Engineer: The target is UPF0102 protein CME36_08435 from Hahellaceae. Its site combines isoleucine-bearing strands, neighbouring loops and part of a helix.

The target sequence is: MAHNAEIGTSYERMAADHLRRSGLQIIEHNFRSRSGEIDLICIDQTTIVFVEVKMRSSDSFGGPAAAVTGAKQAKIKRCASFYLTMKNLHRCNCRFDVVAILDAGENPRIEWIQNAF

The starting binder, a nanobody, is: QVQLVESGGGLVQPGGSLRLSCAASRSLILVLEIGWYRQAPGKERESVASHVFGSPPTYADSVKGRFTISRDNAKNTVYLQMNSLKPEDTAVYYCTTEYFVDNQKSWGQGTQVTVSS

Backbone model:
Amino acid sequence: MAHNAEIGTSYERMAADHLRRSGLQIIEHNFRSRSGEIDLICIDQTTIVFVEVKMRSSDSFGGPAAAVTGAKQAKIKRCASFYLTMKNLHRCNCRFDVVAILDAGENPRIEWIQNAF
Amino acid sequence: QVQLVESGGGLVQPGGSLRLSCAASRSLILVLEIGWYRQAPGKERESVASHVFGSPPTYADSVKGRFTISRDNAKNTVYLQMNSLKPEDTAVYYCTTEYFVDNQKSWGQGTQVTVSS
């Protein structure tokens, strides 16, 4: 439990750093609601960006790094809707991105997929 | 805590114009909402103009078409352009901000606007 939480936090930190270097501003880490959770919430100019961070252990699964199950997508969208309502941002543009981190040992690779779902 | 300092108030004749400025001590990049309120003697404080991230500005009905909220992020300054001023616009005007991570609205000390012959 604690070991897995530390690994997940490390990957989320790597994703956040990548997004910052790309010009995004991080406004929330690990936002939770009764409907679900969102790993990172960012601003890209005037767009709110909801980010799911995925960890992959092998490049052999090189299928869509953006693949987030339909059930997971629905949870993320419900949680995002709650966030937007809570902040009175219902008229703001938003998008859903995925940051896939492929851990092939000590040299993880980061793929940032904008508008992934 | 952000500090907000308003300036640009004064005495002006009916039909005149003023531009209020509000200097913020923090960057405005992560601001969820900027706003202007006013309070006339003996009245409750009322919202005059508001600009929520990613949405068009909104205005009180009494000032629509005459007042414009804006900002200059490079100067960390919020503005209220007030045209076609009327005696009923006489009030102390307060600048406000709310940041994405804050749970509270921040207020300036106010600047007096008096519209009189």
């Amino acid at each position: 439990m604690a070991h897995n939480a530390e690994i997940g936090t490390s990957y989320e930190r790597m994703a956040a750093d990548h997004l910052r270097r790309s010009g995004l501003q991080i406004i929330e880490h690990n936002f939770r609601s009764r409907s679900g959770e969102i790993d990172l919430i960012c601003i890209d100019q005037t767009t709110i960006v909801f980010v799911e961070v995925k960890m992959r252990s092998s490049d052999s699964f090189g299928g869509p790094a953006a693949a987030v199950t339909g059930a997971k997508q629905a949870k993320i969208k419900r949680c995002a809707s709650f966030y937007l309502t809570m902040k009175n941002l219902h008229r703001c543009n938003c998008r859903f991105d995925v940051v896939a981190i492929l851990d092939a040992g000590e040299n993880p690779r980061i793929e940032w997929i904008q508008n992934a779902f | 805590q952000v500090q907000l300092v308003e300036s640009g108030g004064g005495l002006v004749q009916p039909g005149g114009s003023l531009r209020l400025s509000c200097a913020a001590s923090r960057s405005l990049i992560l601001v969820l909402e900027i706003g202007w309120y006013r309070q006339a003697p003996g009245k409750e404080r009322e919202s005059v103009a508001s600009h929520v991230f990613g949405s068009p500005p909104t205005y009180a009905d009494s000032v629509k078409g005459r007042f414009t909220i804006s900002r200059d992020n490079a100067k960390n300054t919020v503005y209220l352009q007030m045209n076609s001023l009327k005696p009923e616009d006489t009030a102390v005007y307060y600048c406000t901000t709310e940041y994405f991570v804050d749970n509270q609205k921040s207020w300036g000390q106010g600047t007096q606007v008096t519209v009189s012959s």

Analyst: Every structure and outcome here is predicted, and none is measured. Numbering is sequential along each chain, with no antibody scheme. Each variant is made from, and compared with, the best design so far, called the reference.

Engineer: Binder Phe100 in CDR3 rests against target Ile27, Ile43 and Ile48, with a backbone hydrogen bond to Lys87. Rate p.Phe100Trp as positive, negative or null for predicted affinity.

Analyst: Strongly negative, most likely. No reliable binding arrangement emerges. The larger indole may not fit among those isoleucines.

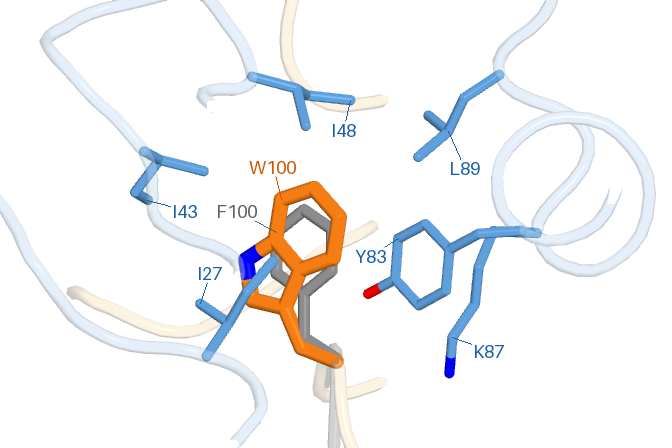
p.Phe100Trp, with the old side chain gray, the new one orange, and target Ile27, Ile43, Ile48 and Lys87 blue. In every panel, a dashed line is a polar contact in that particular model; the text goes by what most predictions agree on, which may be fewer bonds.

Engineer: Binder Ser55 in CDR2 grazes target Arg91 and Cys92. Does p.Ser55Glu make a better or worse predicted binder?

Analyst: Neither; it stays comparable. Glutamate lies against target Arg91 and hydrogen-bonds to the His90 and Arg91 backbone. The cost of stripping water from its carboxylate may offset those contacts.

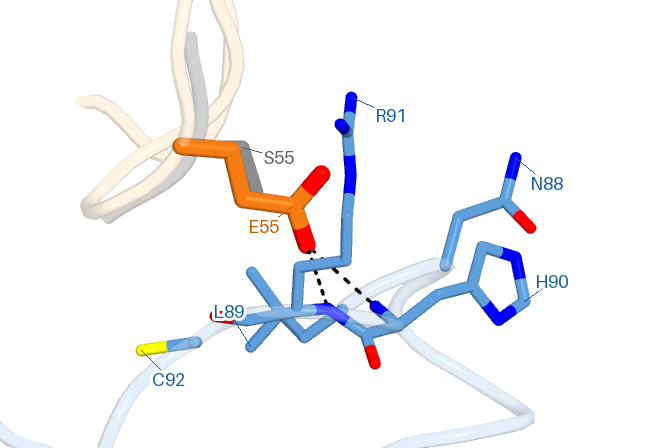
p.Ser55Glu beside target His90, Arg91 and Cys92.

Engineer: Binder Leu30 in CDR1 contacts target Gln25. Is p.Leu30His predicted to bind more strongly?

Analyst: No, it is predicted to bind far more weakly, with no convincing placement. A rigid, polar ring may suit this spot poorly.

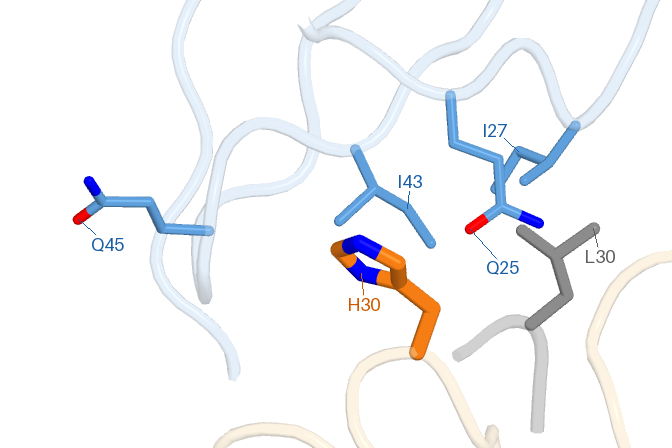
p.Leu30His beside target Gln25, Ile27 and Ile43.

Engineer: Binder Leu32 meets target Lys87 and Leu89, and binder Phe53 meets target Ile43, Gln45, Thr46, Ile48, Leu89 and Cys92. Binder Gly54 brushes target Thr46, Arg91 and Cys92, while binder Phe100 covers the isoleucines. Rate p.Leu32Phe/p.Phe53Val/p.Gly54Leu/p.Phe100Leu for predicted affinity.

Analyst: Strongly negative, most likely, with no dependable complex. Shrinking both central aromatics could leave gaps, and bulk elsewhere could clash, but the effects cannot be separated.

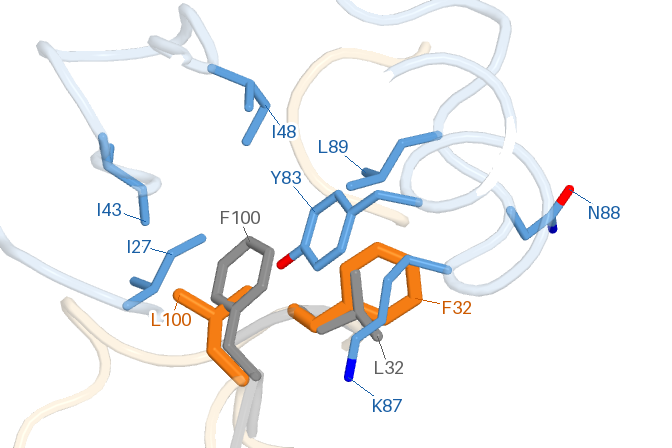
p.Leu32Phe/p.Phe100Leu overlaid on the reference pose, with target Ile27, Ile43, Ile48, Lys87 and Leu89.

Engineer: Back at binder Leu30, against target Gln25, does p.Leu30Thr make a better or worse predicted binder?

Analyst: A better one, and it becomes the reference. Threonine keeps target Gln25 and adds Ile27. Its compact shape, branched near the backbone, may fit where leucine and histidine sit less comfortably.

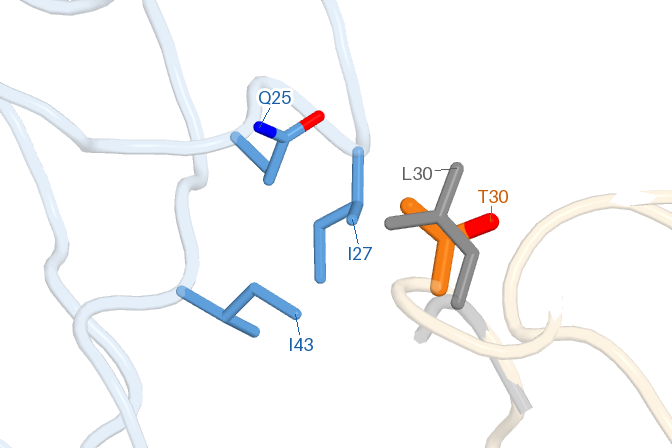
p.Leu30Thr beside target Gln25, Ile27 and Ile43.

Engineer: Binder Ile29 and Thr30 contact target Gln25, with Thr30 also on target Ile27. Binder Val101 grazes that isoleucine, and binder Asn103 hydrogen-bonds to target Lys87. Is p.Ile29Leu/p.Thr30Arg/p.Val101Ser/p.Asn103Ser predicted to bind more strongly?

Analyst: No, far weaker binding is expected. Binder Leu29 only skims target Ile43, neither serine holds a contact, and binder Arg30 approaches target Arg20. Charge repulsion and lost packing may both contribute.

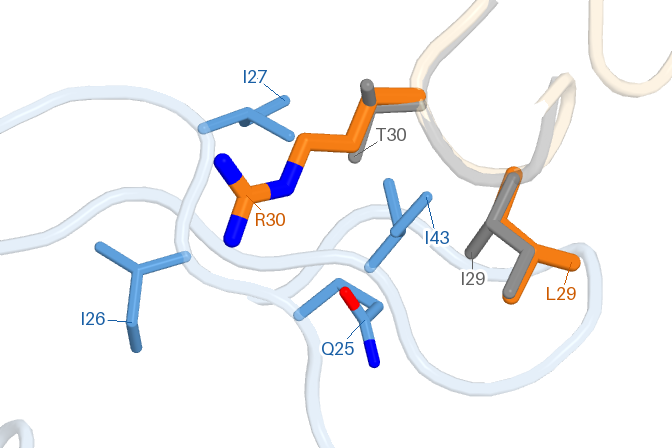
p.Ile29Leu/p.Thr30Arg beside target Gln25, Ile27 and Ile43.

Engineer: Binder Ile29 rests on target Gln25, and binder Val52 brushes target Asn88 and Leu89. Binder Glu33 and Ser55 have no lasting contact in this reference. Rate p.Ile29Leu/p.Glu33Leu/p.Val52Ser/p.Ser55Glu for predicted affinity.

Analyst: Positive, most likely, and all four carry forward. Glu55 lies along target Leu89, Arg91 and Cys92 and hydrogen-bonds to the His90 and Arg91 backbone. Binder Leu29 grazes target Ile43, binder Ser52 grazes target Leu89, and binder Leu33 holds no contact. Binder Asn103 loses its hydrogen bond. Although a carboxylate suits exposed backbone amides, p.Ser55Glu alone is neutral in the starting design, so no single mutation earns the credit.

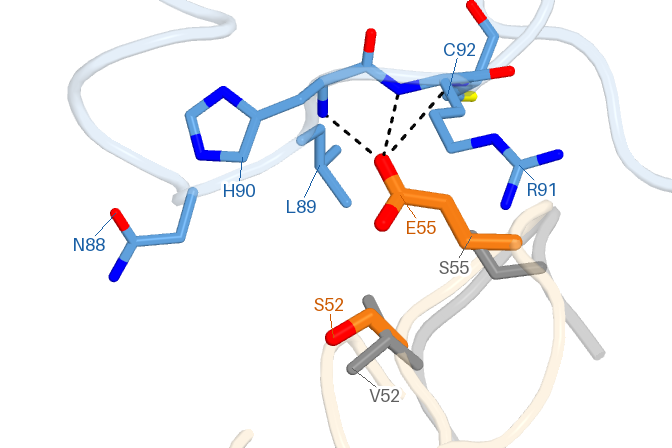
p.Val52Ser/p.Ser55Glu beside the target loop from Asn88 to Cys92.

Engineer: Binder Gln104 in CDR3 has no persistent target contact. Does p.Gln104Ser make a better or worse predicted binder?

Analyst: Neither; it stays comparable and is not kept. Serine is equally unengaged, which probably explains the tie.

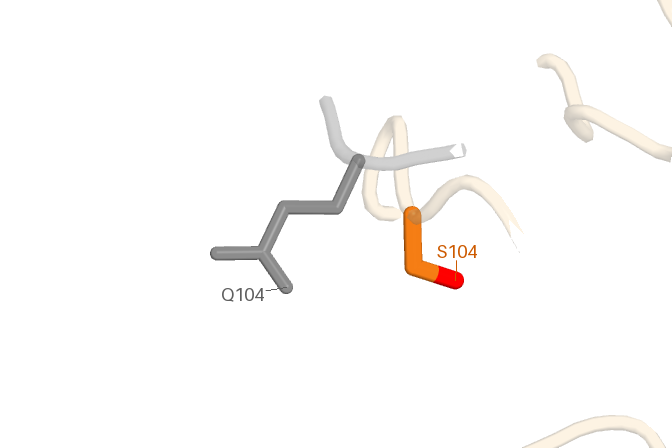
p.Gln104Ser, with no target residue near enough to draw.

Engineer: Binder Asn103 now only brushes target Lys87. Is p.Asn103Ser predicted to bind more strongly?

Analyst: No, it appears comparable, so asparagine stays. Serine loses that touch, while binder Val101 settles against target Ile27. Both changes seem minor.

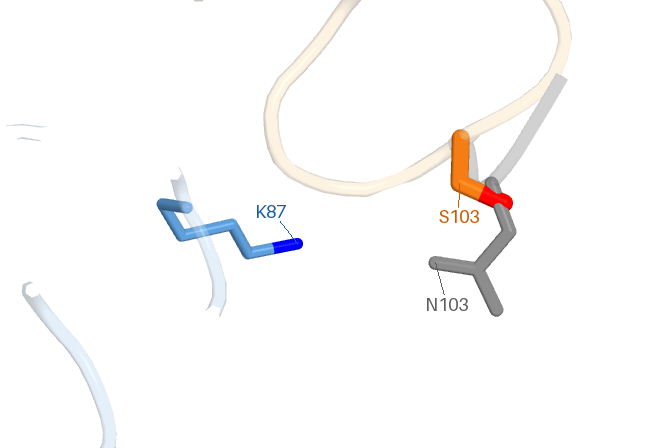
p.Asn103Ser beside target Lys87.

Engineer: Binder Phe53 in CDR2 now sits against target Ile43, Gln45, Thr46, Thr47 and Ile48. Rate p.Phe53Gln for predicted affinity.

Analyst: Strongly negative, most likely, with no trustworthy placement. A flexible, polar amide is probably a poor cover for the isoleucines.

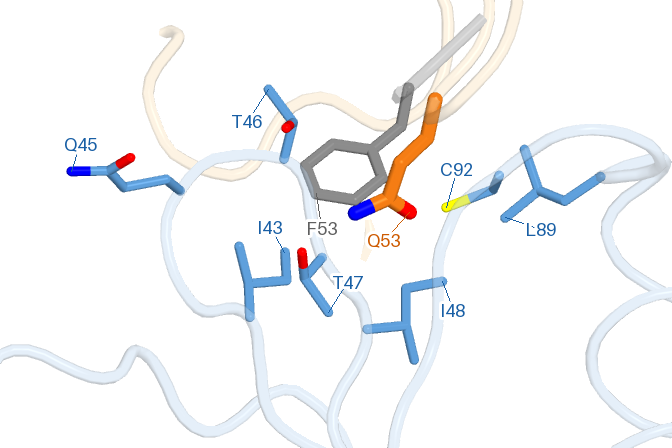
p.Phe53Gln overlaid on the reference pose, with target Ile43, Thr46 and Ile48.

Engineer: Starting from those same contacts, does p.Phe53His make a better or worse predicted binder?

Analyst: A far worse one. Histidine still meets target Ile43, Thr46 and Ile48 and hydrogen-bonds to the Thr46 backbone, while binder Glu55 loses its packing against target Cys92. Apparently a smaller polar ring cannot replace phenylalanine's hydrophobic surface, even with a hydrogen bond.

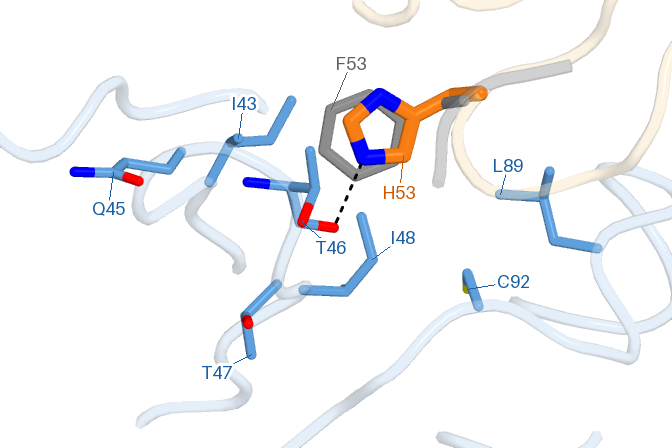
p.Phe53His beside target Ile43, Thr46, Ile48 and Cys92.

Engineer: Binder Thr30 meets target Gln25 and Ile27, and binder Leu32 meets target Lys87 and Leu89. Binder Asn103 grazes that lysine, and binder Phe53 covers target Ile43 and Ile48. Is p.Thr30Ser/p.Leu32Ile/p.Phe53Met/p.Asn103Ile predicted to bind more strongly?

Analyst: No, it is predicted to bind far more weakly, and no credible complex emerges. Losing the phenyl ring is a plausible cause, but methionine is not tested alone.

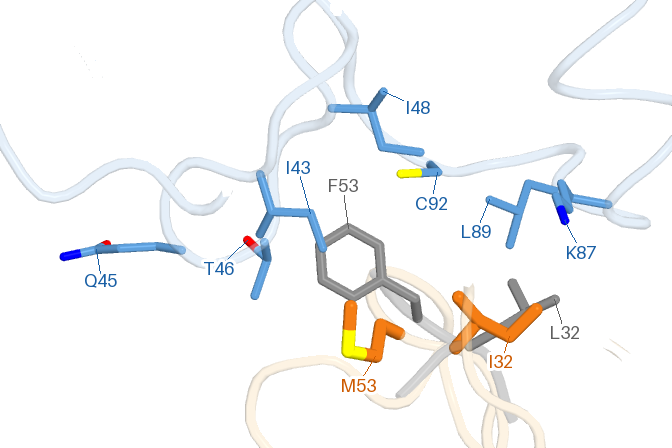
p.Leu32Ile/p.Phe53Met overlaid on the reference pose, with target Ile43, Ile48, Lys87 and Leu89.

Engineer: Binder Leu29 skims target Ile43, binder Gly54 skims target Thr46, Arg91 and Cys92, and binder Leu32 and Phe53 sit as just described. Rate p.Leu29Tyr/p.Leu32Ile/p.Phe53Asp/p.Gly54Glu for predicted affinity.

Analyst: Strongly negative, most likely, with the placement uncertain. Burying a carboxylate against isoleucines should be costly, though any of these mutations could contribute.

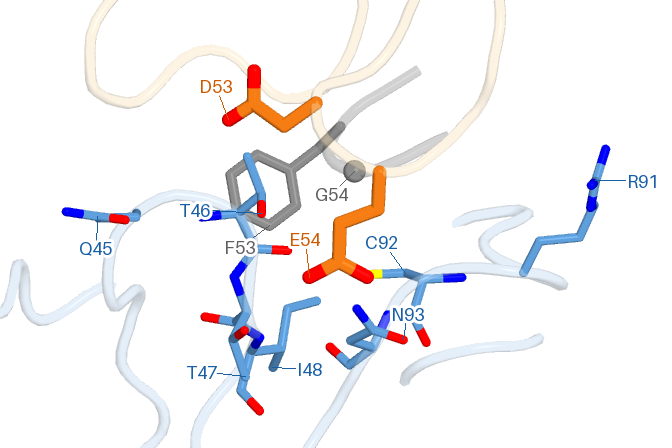
p.Phe53Asp/p.Gly54Glu overlaid on the reference pose, with target Thr46, Ile48, Arg91 and Cys92.

Engineer: Binder Glu55 holds the target loop around Arg91, which binder Gly54 brushes. Binder Thr30 and, lightly, Val101 touch target Ile27. Does p.Thr30Asp/p.Gly54Arg/p.Glu55Asp/p.Val101Ile make a better or worse predicted binder?

Analyst: A far worse one, without a reliable arrangement. Binder Asp55 may fall short of the loop, Arg54 may repel target Arg91, and binder Asp30 would put charge beside an isoleucine. None is isolated.

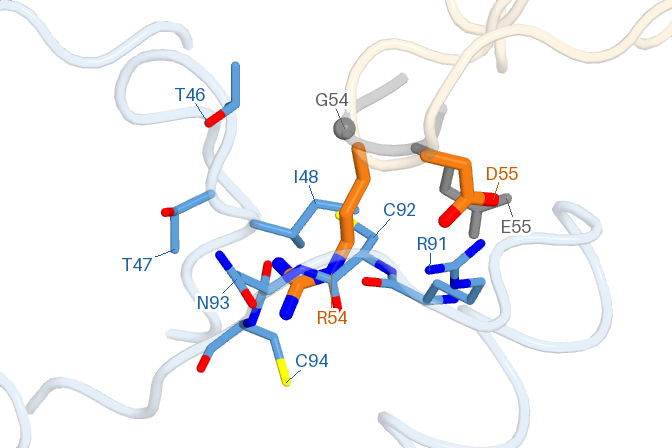
p.Gly54Arg/p.Glu55Asp overlaid on the reference pose, with target Thr46, Arg91 and Cys92.

Engineer: Binder Pro56 in CDR2 leans on target Arg91. Is p.Pro56Asp predicted to bind more strongly?

Analyst: No, it appears comparable, and proline stays. Aspartate only grazes the arginine, suggesting that an opposite charge nearby is not enough for a gain.

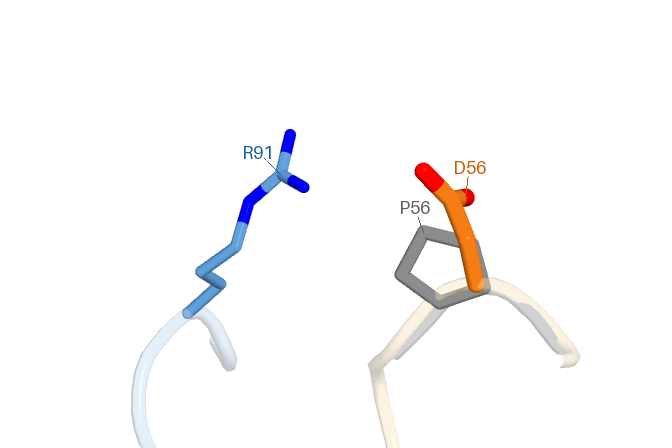
p.Pro56Asp beside target Arg91.

Engineer: Binder Ile34 in CDR1 makes no sustained target contact. Rate p.Ile34Met for predicted affinity.

Analyst: Positive, most likely, and it becomes the reference. Methionine holds no target contact either, and binder Phe53 loses its packing against target Thr47. The contacts do not explain the gain.

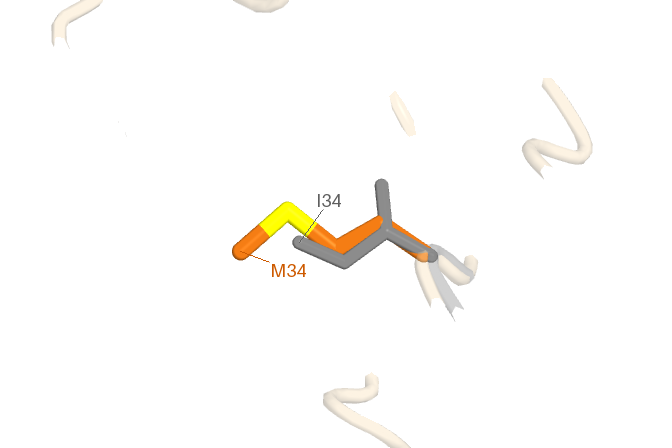
p.Ile34Met, with no target residue near enough to draw.

Engineer: Binder Ser52, Gly54 and Val101 lightly touch target Leu89, Arg91 and Ile27, respectively. Binder Glu55 now hydrogen-bonds to the target backbone from His90 to Cys92. Does p.Ser52Asp/p.Gly54Tyr/p.Glu55Gln/p.Val101Ile make a better or worse predicted binder?

Analyst: A far worse one, with no convincing complex. Tyrosine may crowd the loop, and glutamine may hold its backbone less well, but the cause is unresolved.

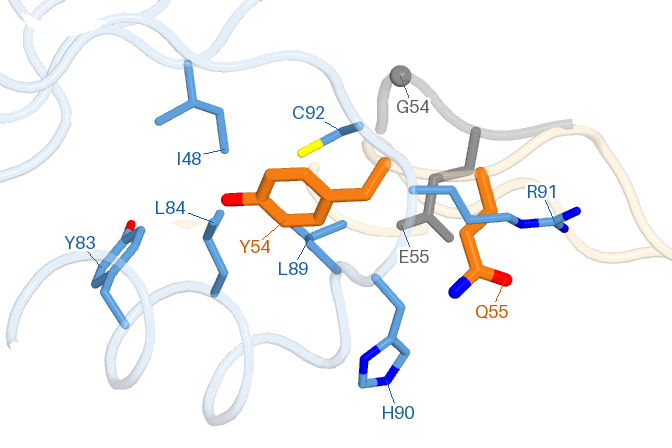
p.Gly54Tyr/p.Glu55Gln overlaid on the reference pose, with target Leu89, His90, Arg91 and Cys92.

Engineer: Which design comes out best overall?

Analyst: The one carrying p.Ile29Leu/p.Leu30Thr/p.Glu33Leu/p.Ile34Met/p.Val52Ser/p.Ser55Glu. It is predicted to bind far better than the start, with moderate confidence in its interface.

Its sequence is: QVQLVESGGGLVQPGGSLRLSCAASRSLLTVLLMGWYRQAPGKERESVASHSFGEPPTYADSVKGRFTISRDNAKNTVYLQMNSLKPEDTAVYYCTTEYFVDNQKSWGQGTQVTVSS

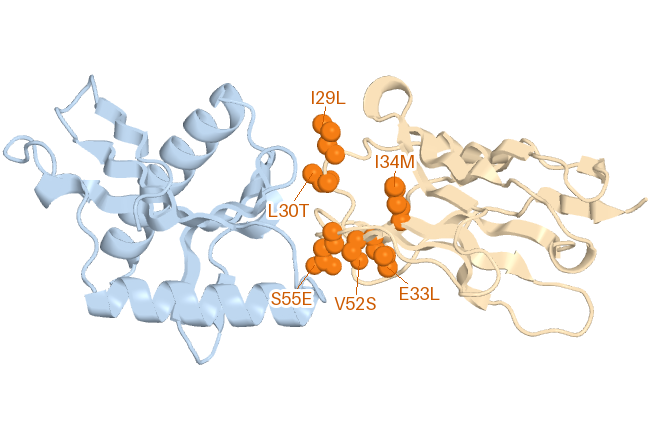
The final complex, with the target pale blue, the binder pale orange, and side chains that differ from the start as orange spheres.

Engineer: What does this target want from a binder?

Analyst: The predictions favor phenylalanine at binder positions 53 and 100, together covering target Ile27, Ile43 and Ile48. Around that core, they favor compact threonine at 30 against target Gln25 and Ile27. The best design also keeps leucine at 32 against target Lys87 and Leu89, and has glutamate at 55 reaching the target backbone from His90 to Cys92, though that glutamate accompanies a gain only in combination. Methionine at binder position 34 is favored without direct contact.

They argue against polar replacements at binder position 53, tryptophan at 100 and histidine at 30. Charge at 30 and bulk in place of Gly54 also look risky, although that evidence comes only from combined mutations.